The target is a Toprim domain-containing protein from unclassified Candidatus Bathyarchaeota.

Target sequence: MPSIYLNRLSKEERRKLEIYRDLESLAYEMNLTLDAVIVEGSHDKATLKSLGFKIPILQVSCGRTFNQIVDDMVEKFKKVAILTDFDEEGERISRKLTELMERGGVKVDSFYRNSFKKLMKEAGLTTLESIYTLKQELFSRT

Starting nanobody, numbered sequentially along the chain: DVQLQASGGGSVQAGGSLRLSCVASQNIFGMSFAGWYRQVPGSQRERVALIIGGITGYAGSVEGRFTISRDNAKNSIYLQMNNLKPEDSAVYYCRATGDDIYWGQGTQVTVSS

Predicted complex (target, then binder):
């Protein structure tokens, strides 16, 4: 890790670095407590992997319907979180998936989505993919 | 090994307040996930509040009434519980996650009508 340039970060960059570290800590806790996480697309999946997620990451935009995704998940998982984007469309998807999953007996733990939302808002971010951009800004500057 | 000691429980009338404390034997709360959970006999242990980095989160049933906080100098987290209700009666457990998951022994909270 490029730790030597931390001393050259602005106050705003240091604040964003702290938020990024908090996101990593949240991912670590989710690895320990959840069976799986649902995201919108492949870029979001890659972003969560870069954040340190080790549990299964499932995509909504994979050519299957919400019902098909939920049917597969009910068979495999008991406790999940939904990390679709925090814009209007992502919130709508989250509500619909939560409804379907809980009807099917899968617990959706909204705490993790709400925690991501709060942390990302502090960093001025609304899409999950933008976390990767933030990482590049913080750690690619040598 | 990290040892967690929860305290501050007791009996209180509905509408009252209590402040729970959890002290760690090592400086773990500043670098890890921490939280408060509660359990009534015959039920699963449920998450009440947690703190990670600069954020806090609460169960819907306690939001607005309970506040989790951290004091890294004392290796401690706290749960300020205001406007207590009979349904808040439970054994309260603190938890820290570092290199492993660590639980406190629990402290009883009893809220009478």
């Amino acid at each position: 890790m490029p730790s030597i340039y931390l001393n050259r970060l602005s106050k705003e960059e240091r604040r964003k670095l702290e938020i990024y570290r908090d996101l990593e800590s949240l991912a670590y806790e989710m690895n320990l407590t959840l069976d799986a996480v649902i995201v919108e697309g492949s870029h979001d999946k890659a972003t969560l992997k870069s954040l340190g997620f080790k549990i299964p990451i499932l995509q909504v935009s994979c050519g299957r319907t919400f019902n098909q995704i939920v049917d597969d998940m009910v068979e495999k998982f008991k406790k999940v979180a939904i990390l679709t984007d925090f814009d209007e469309e992502g919130e709508r998807i989250s509500r619909k998936l939560t409804e379907l999953m809980e009807r099917g007996g899968v617990k959706v733990d909204s705490f993790y989505r709400n925690s991501f939302k709060k942390l990302m808002k502090e960093a001025g971010l609304t899409t999950l993919e933008s976390i990767y951009t933030l990482k590049q800004e913080l750690f690619s500057r040598t | 090994d990290v040892q967690l000691q929860a305290s501050g429980g007791g009996s209180v009338q509905a509408g009252g307040s209590l402040r729970l404390s959890c002290v760690a034997s090592q400086n773990i709360f500043g670098m890890s996930f921490a939280g408060w959970y509660r359990q009534v006999p015959g039920s699963q242990r449920e998450r009440v509040a947690l703190i990670i980095g600069g954020i806090t989160g609460y169960a819907g049933s306690v939001e607005g009434r309970f506040t989790i906080s951290r004091d890294n100098a004392k290796n401690s987290i706290y749960l300020q519980m205001n406007n207590l209700k009979p349904e808040d009666s439970a054994v309260y457990y603190c938890r820290a996650t570092g290199d492993d998951i660590y639980w406190g022994q629990g402290t009883q909270v009893t809220v009478s009508s």

All structures and binding outcomes here are computed predictions, with no experimental measurements behind them.

The first trial made the change I55V in the binder's CDR2, where I55 had packed against the target's S115, K118 and L119. Predicted binding was stronger, and this became the parent sequence. Valine kept the same partners, while the binder's F33 gained contact with target F111. Losing a methyl group may have let the loop settle more comfortably against the helix.

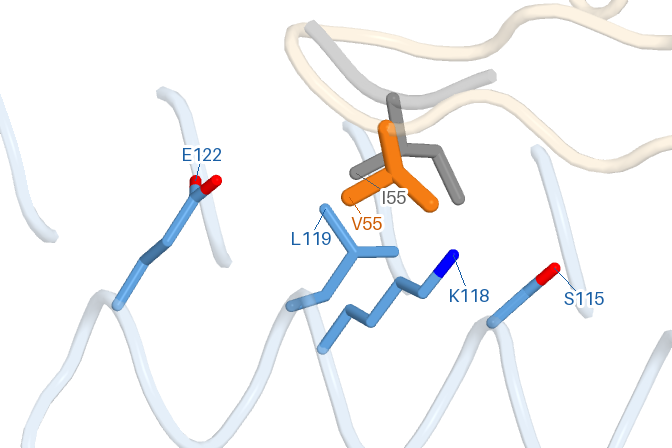
I55V beside target S115, K118, L119 and E122, with the old side chain gray, the new one orange and target residues blue. These views use one predicted model apiece and draw its polar contacts as dashes; the text counts only contacts that most of the models share.

Trial 2 introduced F33V in CDR1, replacing a ring that lay against target L26, E29 and F111. The design scored far above the parent sequence and took its place. V33 still touched L26 and E29 but not F111, and binder V55 lost contact with target S115. A large gain despite lost contacts suggests that the ring had crowded the interface.

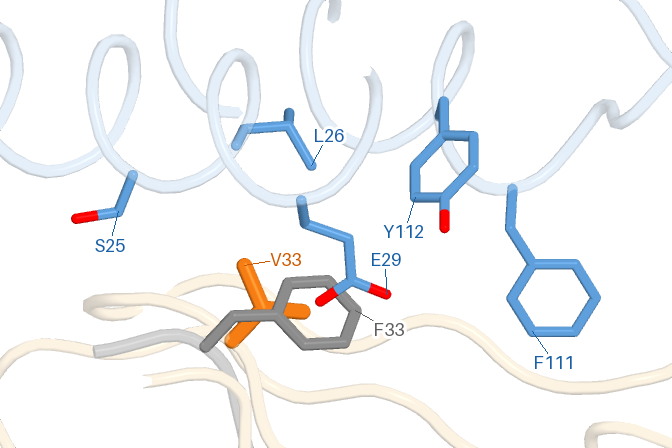
F33V with target S25, L26, E29, F111 and Y112.

Trial 3 tested V55A, shortening the valine that rested on target K118 and L119. Predicted affinity was lower, so valine stayed. Alanine touched both residues and S115 too, but a lone methyl group probably buried too little nonpolar surface.

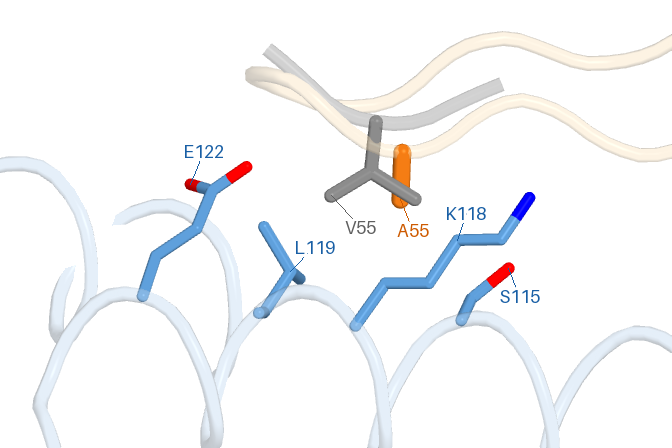
V55A with target S115, K118, L119 and E122.

In trial 4, G54S altered a CDR2 glycine that only grazed target D22 and E122. Predicted binding was essentially unchanged, and the change was not kept. Serine hydrogen-bonded to E122, and binder Q44 to target K107. Exposed hydrogen bonds often add little, because water satisfies the same groups well.

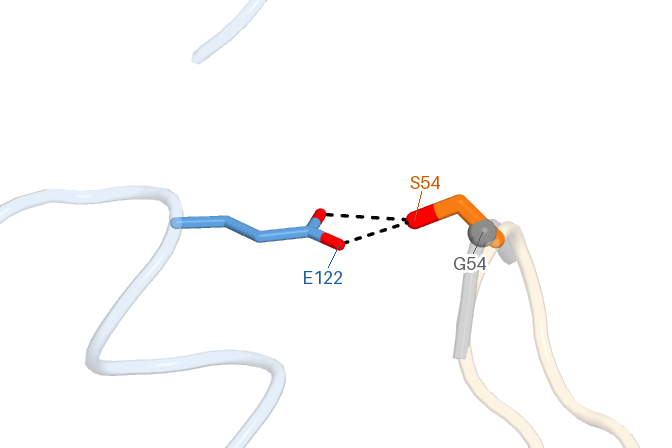
G54S with target E122.

Trial 5 combined G53S and Y58S in CDR2 with T97L in CDR3. G53 had brushed target D22 and Y58 target F111, while T97 packed against target Y28 and E29 and hydrogen-bonded to E29. The modelled interaction got much weaker, and the parent sequence stood. The binder shifted on the target, with S53 making a backbone hydrogen bond to K118 and S58 left without a steady partner. L97 kept the packing but could not replace threonine's hydroxyl. Binder Y37 gained a hydrogen bond to E29, while binder D99 lost its backbone bond to Y28. The lost bonds may have mattered, though no single change could be blamed.

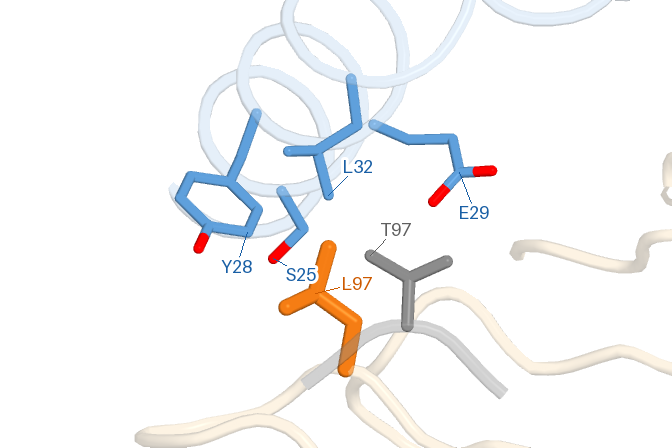
T97L with target S25, Y28, E29 and L32.

Trial 6 brought together G54K, Y58I and T97H. G54 had lain lightly against target D22 and E122, Y58 had skimmed F111, and T97 had engaged Y28 and E29. This variant was predicted to bind worse and was dropped. K54 formed no salt bridge with the nearby acids, and I58 remained marginal. H97 hydrogen-bonded to E29 and packed on Y28 and L32, but binder D99 again lost its bond to Y28. Larger residues at 97 may have disturbed CDR3, although neither was tested alone.

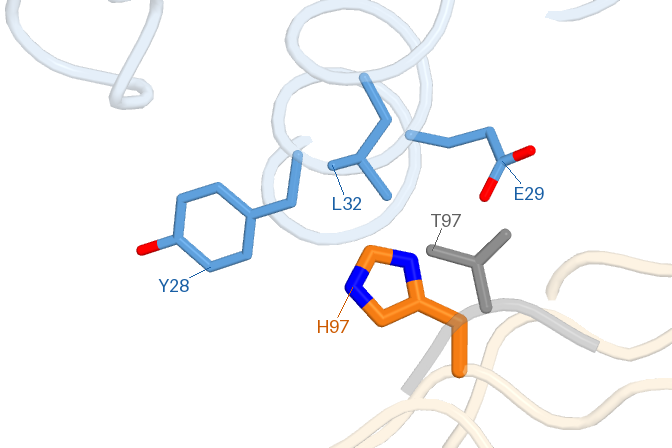
T97H with target Y28, E29 and L32.

Trial 7 replaced two glycines through G57F in CDR2 and G98I in CDR3. G57 had been just within reach of target F111 and K118, and G98 of target Y28. The pair scored below the parent sequence and was discarded. F57 packed against F111, S115 and K118, whereas I98 still hardly met Y28, and binder V33 traded target L26 for S25. The ring may have been too bulky, or CDR3 may have needed glycine's flexibility.

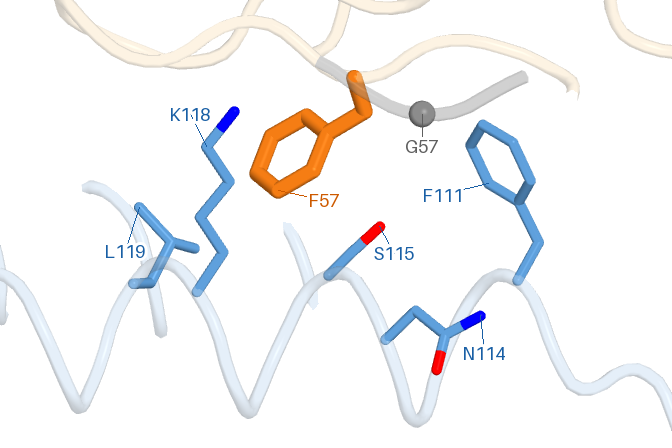
G57F with target F111, N114, S115, K118 and L119.

Trial 8 paired M31R in CDR1 with G57V. M31 had made a backbone hydrogen bond to target S25, and G57 had only fleeting contact with F111 and K118. Predicted affinity was higher, and both changes were carried forward. R31 kept the backbone bond and added a salt bridge to target E18. V57 packed against target F111, N114 and S115, and the binder's framework residue R47 gained packing on target Y112. Either charge pairing or the compact nonpolar fill at 57 could have been responsible.

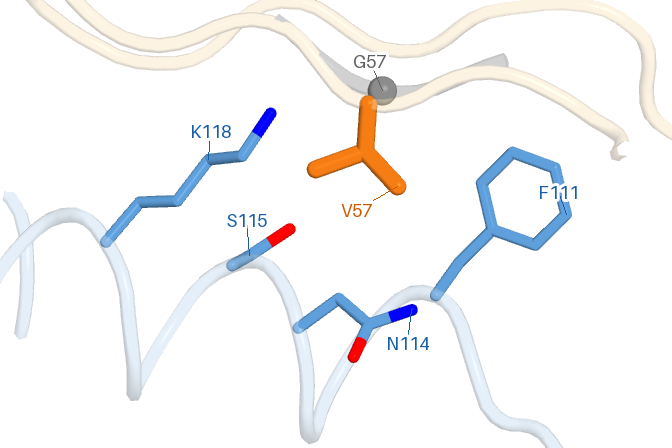
G57V with target F111, N114, S115 and K118.

Trial 9 made I52F and Y58F in CDR2, where I52 sat against target D22 and L119 and Y58 brushed F111. Predicted binding was far weaker, so neither was retained. F52 packed on target L26, S115 and L119, while F58 stayed peripheral. Binder R31 lost its bond to target S25, V33 its contact with L26, and V57 its contact with N114. The ring at 52 plausibly pushed its neighbours out of place, though it was not tested separately.

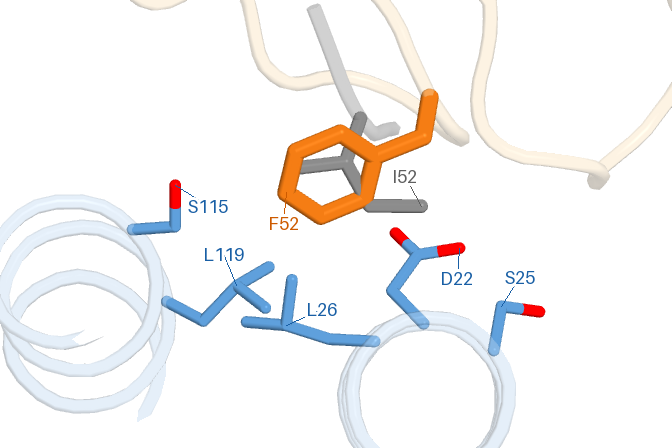
I52F with target D22, S25, L26, S115 and L119.

Trial 10 tested S32A at a CDR1 position with no lasting target contact. The design scored about level with the parent sequence, which was kept. Alanine found no partner either, suggesting that the hydroxyl contributed little.

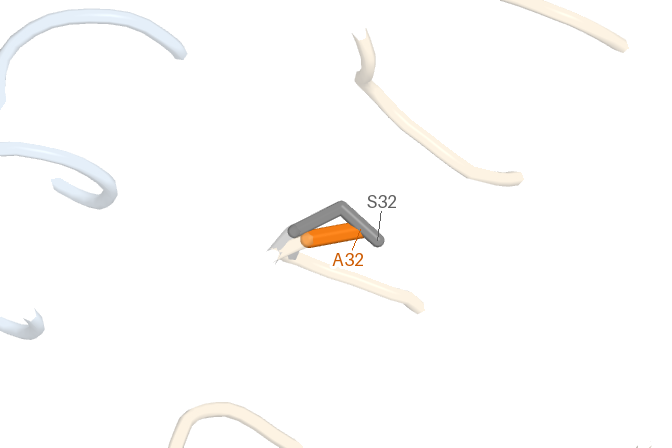
S32A, with no target residue near enough to be drawn.

Trial 11 spanned all the binding loops with G30R, I52V and I101S. G30 had no steady partner, I52 packed on target D22 and L119, and I101 on target L32. The modelled interaction got stronger, making this the new parent sequence. R30 remained unengaged, S101 only grazed L32, and V52 packed on D22 and L26. Binder V33 gained target S25, and binder R95 gained packing on E29 and a hydrogen bond to T33, while R47 lost its packing on Y112. A smaller residue at 52 may have allowed closer seating, but the credit belonged to the whole set.

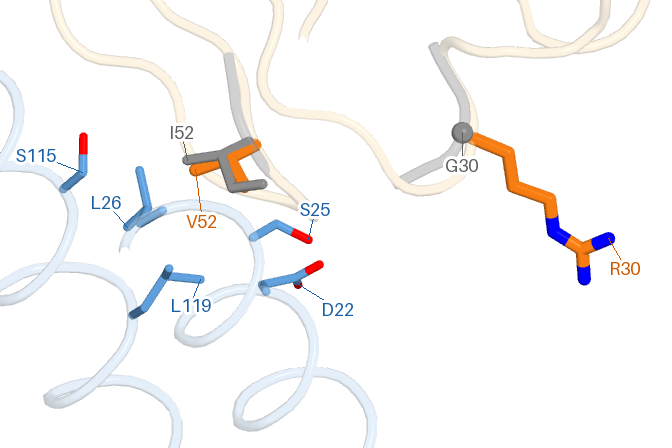
I52V and G30R with target D22, S25, L26, S115 and L119.

Trial 12 applied R31P, V33L and V55I. R31 had bonded through its backbone to target S25, V33 had packed on S25, L26 and E29, and V55 on K118 and L119. Predicted affinity was much lower, and the set was rejected. Proline, which has no backbone amide hydrogen, made no steady contact. L33 lost S25, while I55 extended to target S115 and E122. Binder R47 exchanged its salt bridge with target E29 for one with D109, coming near the like-charged K79, and binder R95 lost its E29 packing and T33 bond. Proline and the added bulk probably unsettled the fit together.

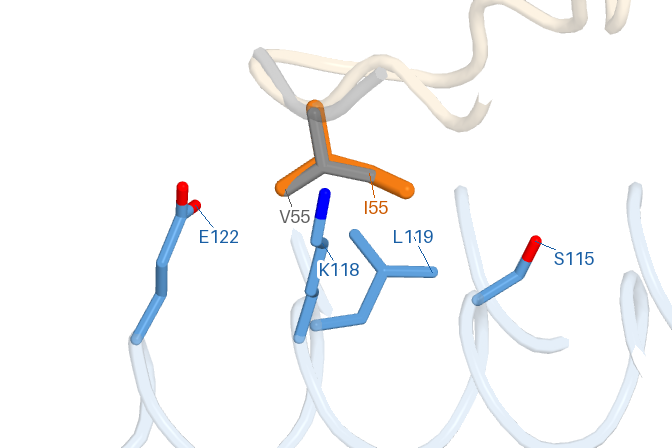
V55I with target S115, K118, L119 and E122.

Trial 13 used Y58A to remove the ring that skimmed target F111. Predicted binding hardly moved, and tyrosine stayed. Alanine was just as marginal, so the ring seemed dispensable. This hinted that earlier losses involving position 58 came mainly from the accompanying changes.

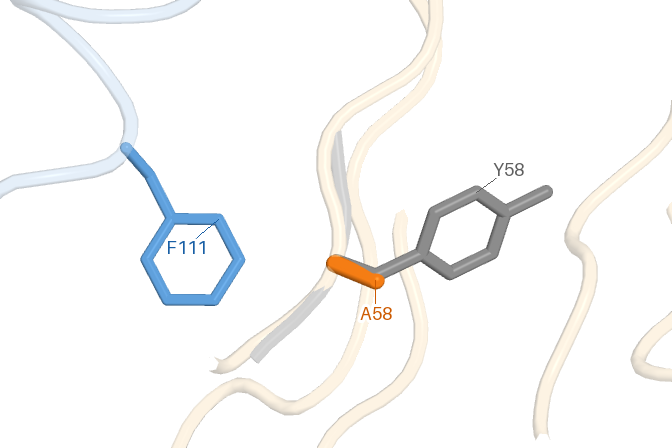
Y58A with target F111.

Trial 14 made V55L, again at the valine resting on target K118 and L119. The variant scored far below the parent sequence and was set aside. No reliable bound arrangement emerged, so contacts could not explain the loss. With isoleucine and alanine also predicted to be poorer than valine, this position appeared to need a particular size and shape, beyond simply being nonpolar.

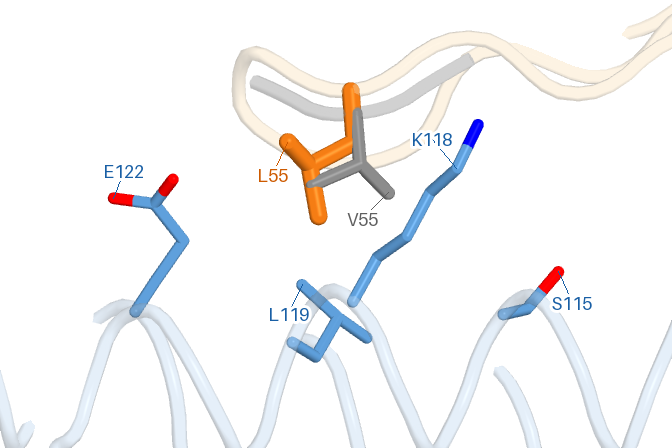
V55L with target S115, K118, L119 and E122.

Trial 15 joined V33F with D99R and D100G in CDR3. V33 had contacted target S25, L26 and E29, D99 had made a backbone hydrogen bond to Y28, and D100 had brushed Y28. The design was predicted to bind worse and was not adopted. F33 packed on target L26, E29 and Y112, and G100 took over the bond to Y28 as R99 withdrew. Binder R47 again left E29 for D109 and K79, while V52 lost L26 and R95 its packing on E29. Renewed crowding at 33 would fit trial 2, though the CDR3 changes may have contributed.

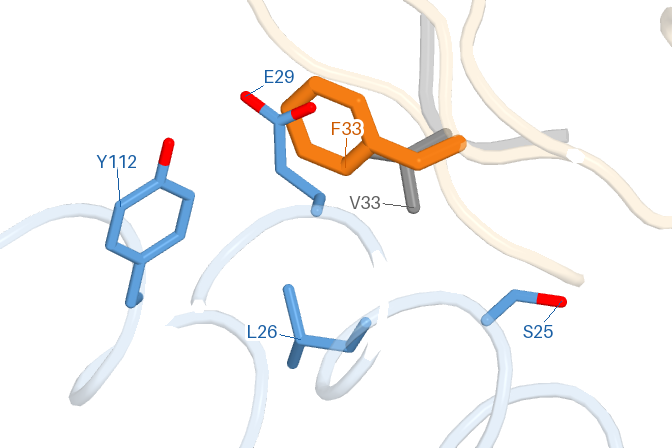
V33F with target S25, L26, E29 and Y112.

Trial 16 combined L50G and V55Y in CDR2 with D100Y. L50 had packed on target F111, V55 on K118 and L119, and D100 had grazed Y28. Predicted binding was much weaker, leaving the parent sequence in place. Y55 kept valine's partners and added packing and a hydrogen bond with target E122, while Y100 stayed marginal. G50 scarcely reached F111, which gained binder V33 but lost binder A59, and R31 lost its bond to S25. Stripping leucine from F111 and enlarging position 55 were both plausible causes.

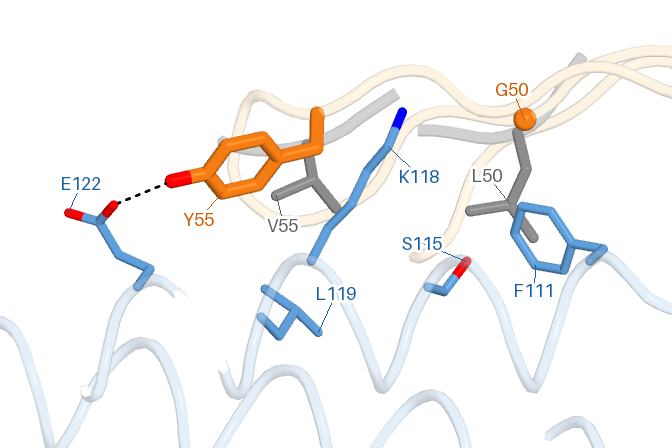
V55Y and L50G with target F111, S115, K118, L119 and E122.

The best design came from trial 11 and carried G30R, M31R, F33V, I52V, I55V, G57V and I101S. It was predicted to bind far better than the starting nanobody, with a confidently modelled interface.

Final sequence: DVQLQASGGGSVQAGGSLRLSCVASQNIFRRSVAGWYRQVPGSQRERVALIVGGVTVYAGSVEGRFTISRDNAKNSIYLQMNNLKPEDSAVYYCRATGDDSYWGQGTQVTVSS

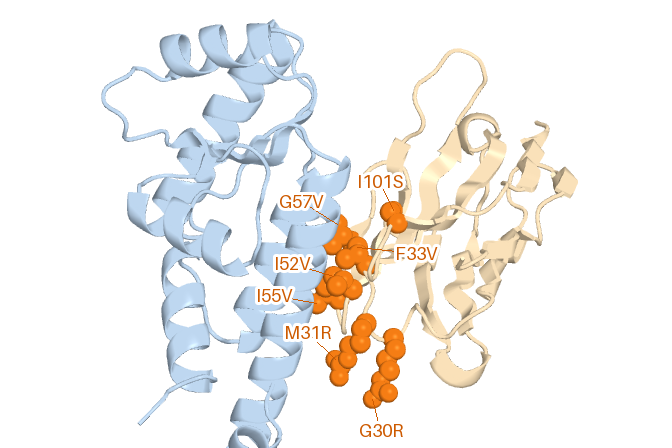
The final complex, with the target pale blue, the binder pale orange and side chains differing from the start as orange spheres.

Against this helical surface, the predictions favored compact nonpolar side chains. The clearest cases, each isolated by single changes, were binder V33 against target S25, L26 and E29, and V55 against K118 and L119. Valine also appeared suitable at 52, against D22 and L26, and at 57, against F111, N114 and S115, though both arrived with other changes. Binder L50, A59 and R47 completed the packing around target F111.

The favored design also surrounded target E29 with polar partners: salt bridges from binder R47 and R95, and a hydrogen bond from T97. R47 further hydrogen-bonded to target Y112, and R95 to T33. Backbone hydrogen bonds linked binder R31 to target S25, T56 to K118 and D99 to Y28, whereas R31's salt bridge to E18 did not persist.

The predictions argued against phenylalanine at binder position 33 and against enlarging or shrinking valine at 55. Less firmly, since these came in combinations, they disfavored rings at 52 and 57, larger residues at 97, proline at 31 and glycine at 50. Positions 32, 54 and 58 accepted small side chains without predicted benefit. Overall, a close fit that preserved the polar contacts was favored over bulk that merely reached more of the target.